# Fitting a minibinder to ribose 5-phosphate isomerase B

A tryptophan sits on a strand of the target, ribose 5-phosphate isomerase B, in a patch shared with an arginine and an isoleucine. A 77-residue minibinder lays two helices across this patch and its surroundings.

Target sequence: MRIGEKKIPYLTVRIWMASDHAGFALKAHLKGYLTAQGYEVIDIGTHSEESTDYPIWVHALAKEFPPEERAILICGSGNGVCMTANRYPHLRAALAWNSEIARLARAHNNANVLCLPGRFLTPEEAEQAVEAFLHTEFEGGRHERRLQQLNPSGL

Starting binder: GMTEEDRETLEAIAKDLKLIRHAREQIRAGGNRERLMRIIATDQKKVAEYLAFLRENNPNGELTVEEVVRFLAERLR

This is the structural model for those sequences.
């Protein structure tokens, strides 16, 4: 029942990832976790625990990332990658430190980028947040009206 | 005719074709050619598998080539 049972791989086949050094270990864990479940992971970097500046990797990801796919960004607190990602109109990044916030980021805010605090989550907490992010659909309605107001007038 | 499962499969094909188009645009815009070419190859393989699935589920011509092309053209406009 390959394609006929295509629910999860069919809807969320490719996941883009980036981090600085503070997020490297959690990114590596999640990459293994997602690859084991059949996702294709595109890991932009960083590629080691050596100190690096998170905006480099977010910019590199944003350059090639198609907004209909999903991305996971990780730094120490998650704030830096989230701020950087939200500089791009095609990204809607949400910082989440548990699965309920990640669920709402999808359900209410149509986030296509999940930002995780690499120094503050266990691998299991991160897995739960990622599962919620990847499997929750946007609810639309009043939420869509609000999203249409996110970008400043006259970009 | 087109079943719900056929429609979902065609929507997946359309999505992958749009991703291939996006990756080609990013190559022209100076993106990482090696990574983007791998993405294109992966998505082309997925499209081929979906088309094979449609053929297997429509062995008596229930879904015509013309219907498939029309559906995809509308999504790729």
């Amino acid at each position: 029942m390959r394609i006929g049972e295509k629910k999860i791989p069919y809807l969320t086949v490719r996941i883009w990832m980036a981090s600085d050094h503070a997020g490297f270990a959690l990114k590596a864990h999640l990459k293994g976790y997602l690859t084991a479940q059949g996702y294709e992971v595109i890991d932009i970097g960083t590629h080691s625990e050596e100190s690096t500046d998170y905006p480099i990797w977010v910019h590199a990801l944003a350059k090639e990332f198609p907004p209909e796919e999903r991305a996971i960004l990780i730094c120490g607190s998650g704030n830096g990658v989230c701020m950087t990602a939200n500089r791009y109109p095609h990204l809607r990044a949400a910082l989440a430190w548990n699965s309920e916030i990640a669920r709402l980021a999808r359900a209410h805010n149509n986030a296509n980028v999940l930002c995780l605090p690499g120094r503050f989550l266990t691998p299991e907490e991160a897995e739960q947040a990622v599962e919620a992010f990847l499997h929750t659909e946007f609810e639309g309605g009043r939420h869509e009206r609000r999203l249409q107001q996110l970008n400043p007038s006259g970009l | 005719g087109m079943t719900e499962e056929d429609r979902e499969t065609l929507e997946a094909i359309a999505k992958d074709l749009k991703l291939i188009r996006h990756a080609r645009e990013q190559i022209r815009a100076g993106g990482n050619r090696e990574r983007l070419m791998r993405i294109i190859a992966t998505d082309q393989k997925k499209v081929a598998e979906y088309l094979a699935f449609l053929r297997e589920n429509n062995p008596n011509g229930e879904l015509t080539v013309e219907e498939v092309v029309r559906f995809l053209a509308e999504r790729l406009r």

All structures and binding outcomes here are computed predictions, and none has been measured. Each step alters the incumbent, the best design so far. Residues belong to the binder unless marked as the target's.

## Step 1

Problem: E5T, G31K and L36K come together. Helix 1's E5 grazes target G4 and K6, loop residue G31 grazes target E64, and helix 2's L36 rests against that glutamate. Would the variant lose grip?

Solution: Yes, its predicted grip loosens greatly, leaving no reliable pose. The changes share the blame, and the starting design stays.

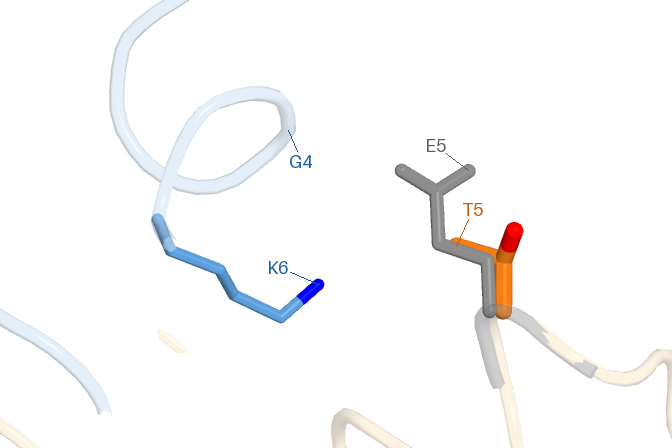
E5T overlaid on the earlier pose, with the old side chain gray, the new one orange, and target G4 and K6 blue. These views use one predicted model apiece and draw its polar contacts as dashes; the text follows the consensus of the predictions, so the two can differ.

## Step 2

Problem: D43, on helix 2, forms a salt bridge with target R14, close to the like-charged target E40. Is D43S bad news for binding?

Solution: Yes, predicted binding suffers badly. No convincing pose remains, probably because neutral serine cannot keep the salt bridge.

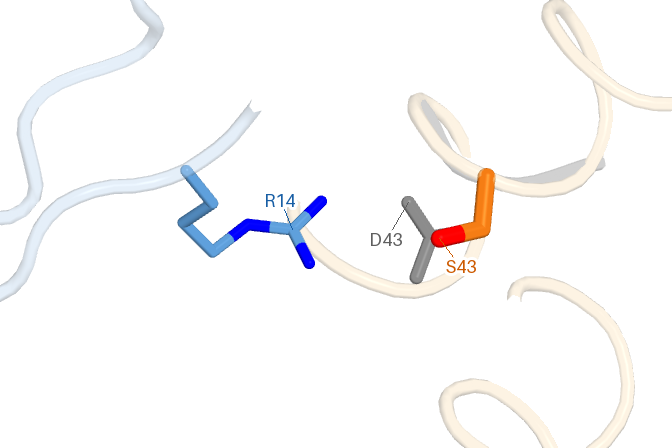
D43S overlaid on the earlier pose beside target R14.

## Step 3

Problem: K18, on helix 1, has no lasting target contact. Would the K18R variant be expected to bind less well than the incumbent?

Solution: No, better binding is predicted, and K18R joins the incumbent. R18 forms a salt bridge with target E68, perhaps because arginine's broad charged tip reaches it more easily. Elsewhere, Y50 gains target P9 and D43 sheds its closeness to target E40, while L19 loses target E68 and R35 loses target I42.

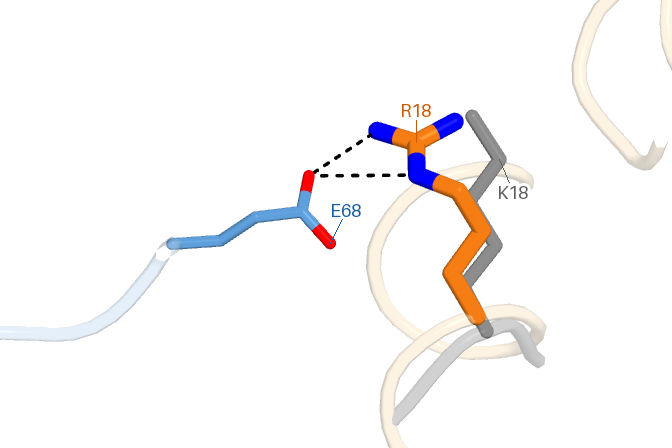
K18R with target E68.

## Step 4

Problem: On helix 1, T9 has no regular partner and H22 leans on target P66. Would T9A with H22W be worth keeping?

Solution: No, predicted binding declines steeply, without a settled pose. Tryptophan may be too bulky here, though neither change is tested alone.

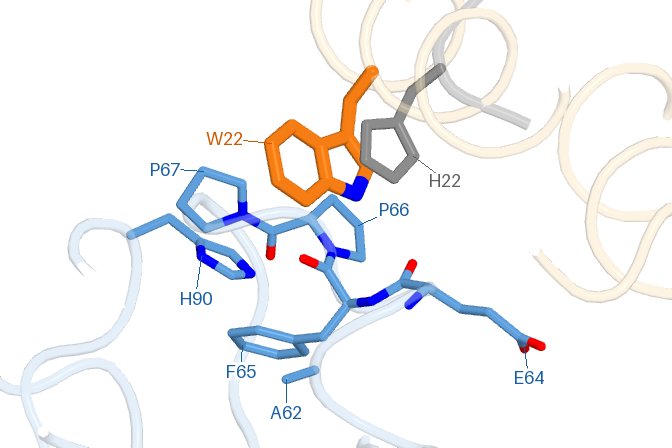
H22W with target E64, F65, P66 and their neighbours.

## Step 5

Problem: H22W again replaces the histidine against target P66, now with T42S on helix 2, where threonine brushes target R14 and E40. Would this variant outcompete the incumbent?

Solution: No, it is predicted to lose heavily, and its placement is uncertain. Suspicion grows around the recurring H22W.

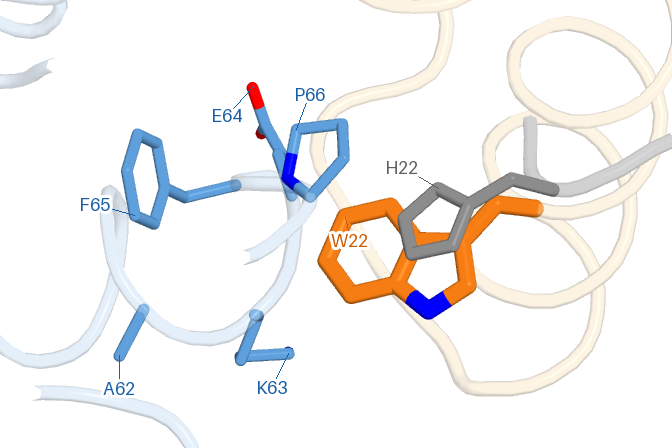
H22W with target residues A62 through P66.

## Step 6

Problem: On helix 1, H22 meets target P66, A23 has no stable contact, and Q26 skims target K63 and E64. If the incumbent acquires H22W, A23F and Q26K, which way would binding move?

Solution: Far downward, in the prediction, with no dependable pose. H22W could be masking whatever its companions do.

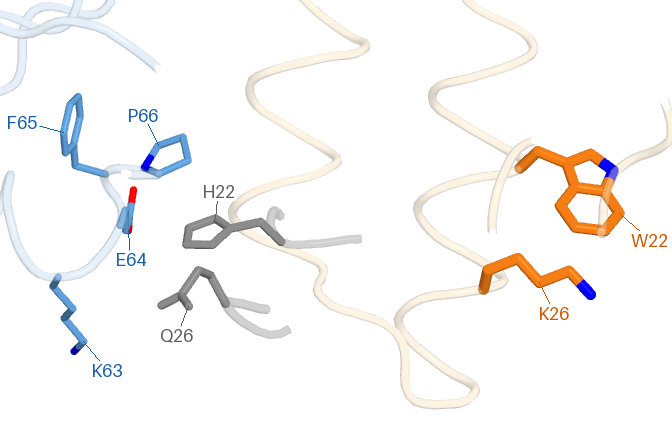
H22W and Q26K overlaid on the earlier pose near target K63 through P66.

## Step 7

Problem: A23F on helix 1 accompanies E49T and F53W on helix 2. Of the old residues, only F53 has a steady partner, target I8. Would the variant lose grip?

Solution: No, its modelled grip tightens, and it becomes the incumbent. F23 lies against target W16 and P66, W53 meets target I3 and K7, and T49 has no consistent contact.

The pose shifts: R35 regains target I42, T42 meets target E40, and D43 again approaches that glutamate, while R18 loses its salt bridge and I39 leaves target R14. Added aromatic packing plausibly explains the gain, but no single change can claim it.

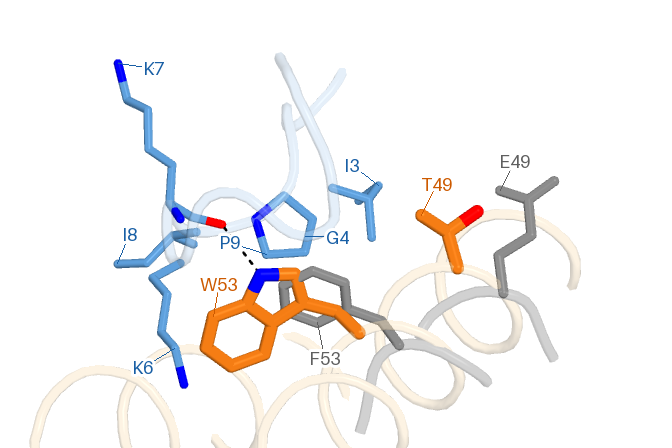
F53W and E49T with target I3, K7, I8, P9 and their neighbours.

## Step 8

Problem: Loop residue G31 lightly touches target E64, and helix 2's E56 has no firm contact. Is G31Y with E56M bad news?

Solution: Yes, predicted binding suffers severely, with no clear pose. The loop may need glycine's flexibility, but the contacts offer no explanation.

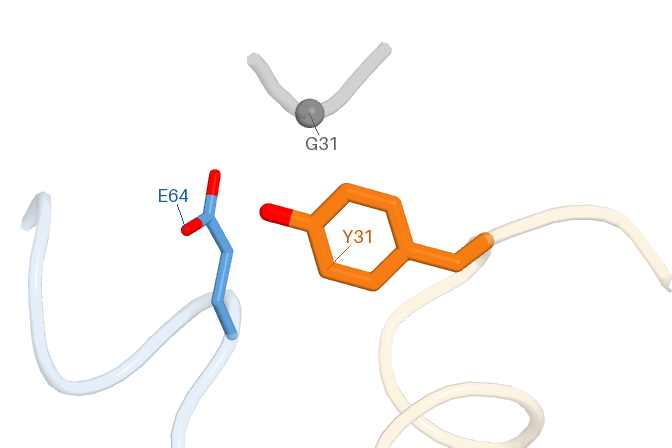
G31Y overlaid on the earlier pose beside target E64.

## Step 9

Problem: Helix 1's L19 touches target P66 and E69. On helix 2, I39 covers target W16 and I42, and D43 pairs with target R14. Would a variant with L19M, I39D and D43E be expected to bind less well?

Solution: Yes, predicted binding is much weaker, and no trustworthy pose emerges. Putting aspartate's charge on a hydrophobic patch is a likely cost, although the other changes may contribute.

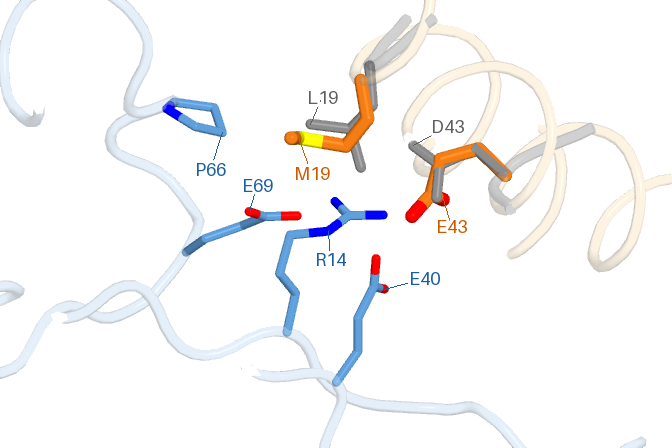
L19M and D43E overlaid on the earlier pose with target R14, E40, P66 and E69.

## Step 10

Problem: T9 still lacks a partner, and Q26 only brushes target K63 and E64. Would T9A with Q26K be worth keeping?

Solution: Yes, predicted binding improves, and both enter the incumbent. A9 grazes target I8. K26 lies along target K63 and E64 and hydrogen-bonds to the former's backbone. K46 trades packing on target T12 for target L11, and T49 settles against target P9 and L11.

Lysine may suit the exposed carbonyls at the end of the target's helix, though its effect is not isolated. Both changes previously accompanied H22W, which further implicates that tryptophan.

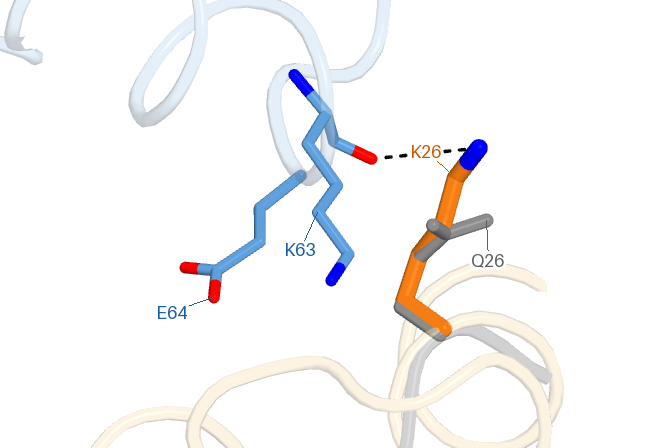
Q26K with target K63 and E64.

## Step 11

Problem: N32Q and N58V alter loop residues. N32 hydrogen-bonds through its backbone to target E64, and N58 hydrogen-bonds to target R2. Would the variant outcompete the incumbent?

Solution: No, it is expected to lose by far, with its pose unresolved. Valine lacks asparagine's polar group, and glutamine might reshape its loop.

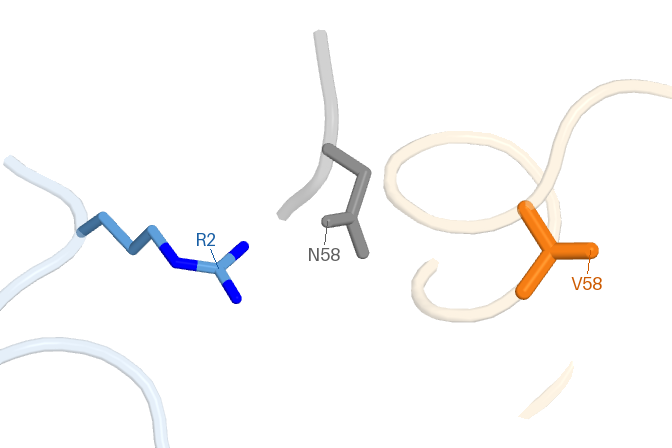
N58V overlaid on the earlier pose beside target R2.

## Step 12

Problem: D43 still bridges to target R14 near target E40. If the incumbent acquires D43L, which way would binding move?

Solution: Sharply downward, by prediction, with no credible pose. As with serine, losing the salt bridge seems to outweigh any relief from like-charge repulsion.

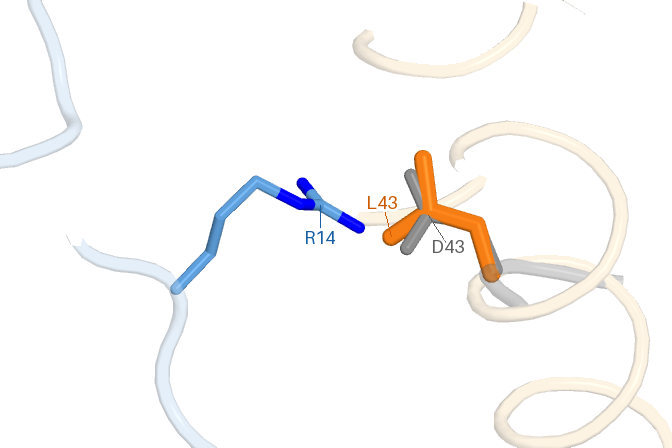
D43L overlaid on the earlier pose beside target R14.

## Step 13

Problem: On helix 2, K46 touches target L11, hydrogen-bonds to target T12's backbone and sits near the like-charged target R14. T49 contacts target P9 and L11. Would K46W with T49L lose grip?

Solution: Yes, the predicted grip loosens, so the incumbent stays. W46 rests on target P9, Y10 and T12, L49 merely grazes target P9, and T42 leaves target E40. The new packing apparently cannot repay the lost hydrogen bond and contacts with target L11.

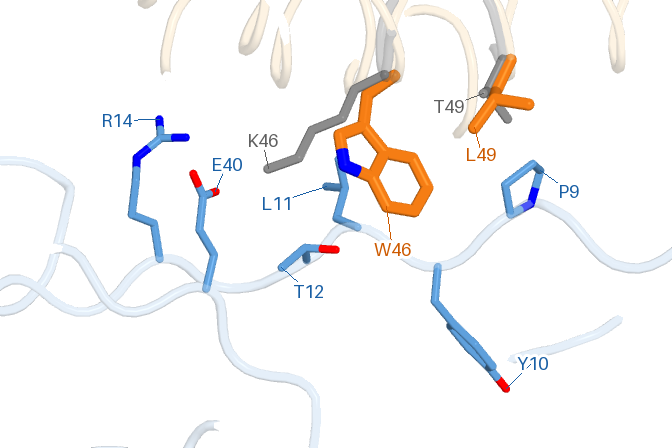
K46W and T49L with target P9 through T12, R14 and E40.

## Step 14

Problem: Helix 2's R35 lies across target I42 and I44 and forms a salt bridge with target E64. Is R35K bad news?

Solution: Yes, computed binding suffers greatly, and the pose becomes uncertain. The charge is preserved, so arginine's reach and flat, hydrogen-bonding tip probably matter.

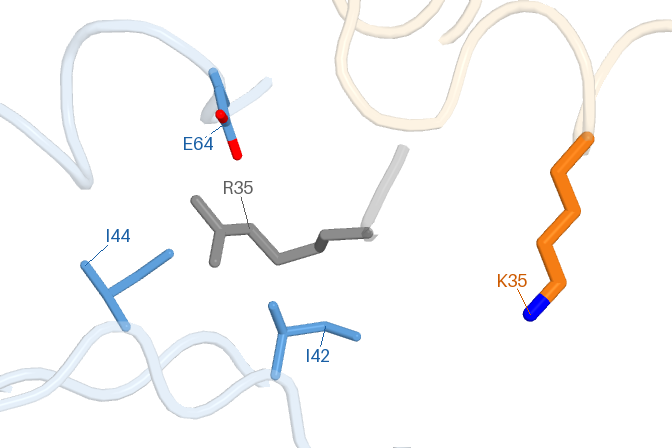
R35K overlaid on the earlier pose with target I42, I44 and E64.

## Step 15

Problem: On helix 2, R35 engages target I42, I44 and E64, L36 touches target E64, and E56 skims target K6. Would a variant with R35M, L36Y and E56W be expected to bind less well?

Solution: Yes, its predicted binding is far weaker, without a reliable placement. Given step 14, losing arginine could suffice, but the effects cannot be separated.

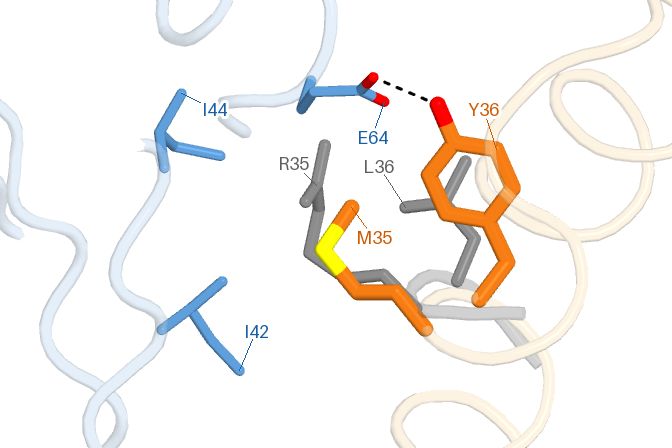
R35M and L36Y with target I42, I44 and E64.

## Step 16

Problem: L36 presses against target E64. Would L36R be worth keeping?

Solution: No, predicted binding declines sharply. R36 keeps that contact and adds a salt bridge to target E64, but N32 loses its backbone hydrogen bond there, and K26 stops packing against target K63 and E64. The newcomer seems to displace the glutamate's existing partners.

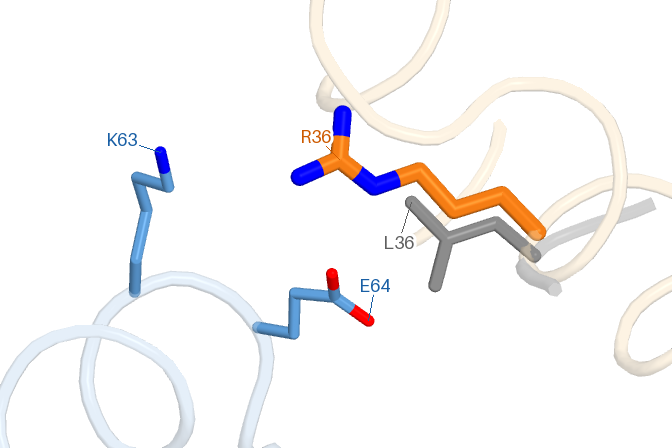
L36R with target K63 and E64.

## Step 17

Problem: H22 touches target P66 and hydrogen-bonds to target E64's backbone, while I39 covers target W16 and I42. Would H22W with I39V outcompete the incumbent?

Solution: No, it is predicted to trail far behind, lacking a definite pose. Tryptophan may disrupt the hydrogen bond, and valine offers less packing surface.

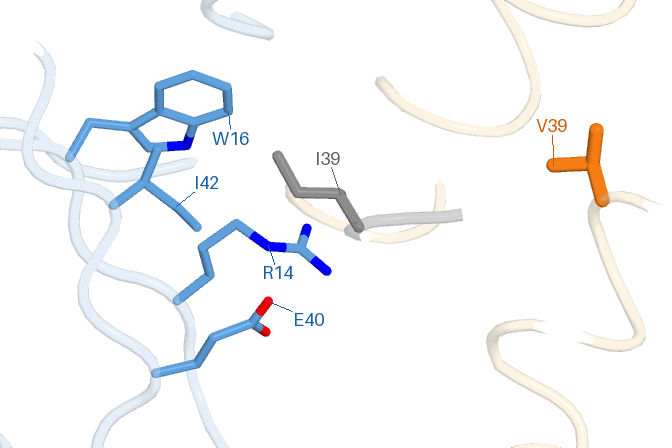
I39V overlaid on the earlier pose with target R14, W16, E40 and I42.

## Step 18

Problem: Loop residue G30 hydrogen-bonds through its backbone to target K63, and T42 rests on target E40. With G30Y and T42N, which way would binding move?

Solution: Steeply downward in the model, with no secure pose. The loop may need a shape that favors glycine, though T42N could also be responsible.

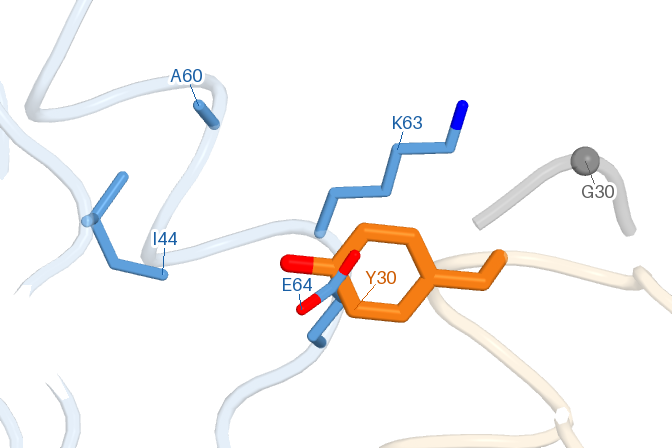
G30Y overlaid on the earlier pose with target I44, A60, K63 and E64.

## Step 19

Problem: H22 engages target E64 and P66, and T49 sits against target P9 and L11. Would H22A with T49K lose grip?

Solution: Yes, the predicted grip loosens drastically, and no pose is convincing. Alanine removes histidine's ring, and lysine brings charge to a nonpolar patch; either could hurt.

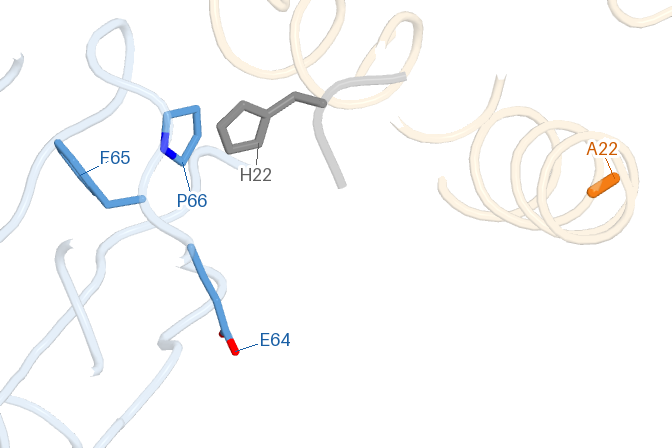
H22A overlaid on the earlier pose with target E64, F65 and P66.

## What the target wants

The best design comes from step 10 and carries T9A, K18R, A23F, Q26K, E49T and F53W. Its interface is confidently modelled, and its predicted binding is far better than the start's.

Final binder: GMTEEDREALEAIAKDLRLIRHFREKIRAGGNRERLMRIIATDQKKVATYLAWLRENNPNGELTVEEVVRFLAERLR

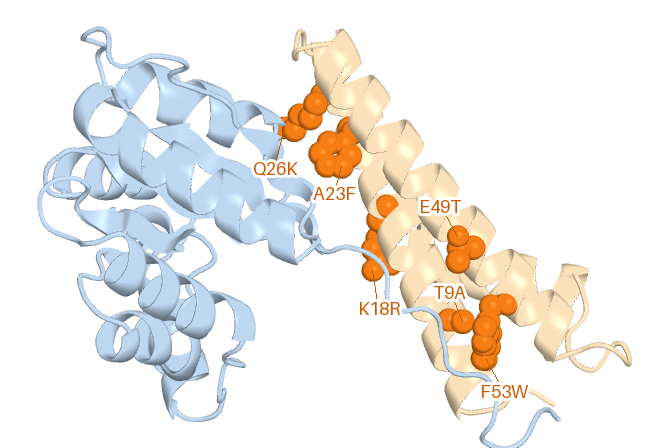
The final complex, with the target pale blue, the binder pale orange, and side chains that differ from the start as orange spheres.

The predictions most clearly favor aspartate at 43 facing target R14, arginine at 35 spanning target I42, I44 and E64, and leucine over arginine at 36. Arginine at 18 also helps when introduced, although its salt bridge does not persist.

Combined changes give softer support for hydrophobic I39 and aromatic F23 around target W16, histidine at 22 and lysine at 26 bonding to the target's backbone, and K46, T49 and W53 along the target loop from K7 to T12.

The predictions argue against neutralizing D43, replacing R35 even with lysine, or crowding target E64 for an extra salt bridge. More tentatively, they discourage tryptophan at 22, charge at 39, and bulky replacements for the loop glycines at 30 and 31.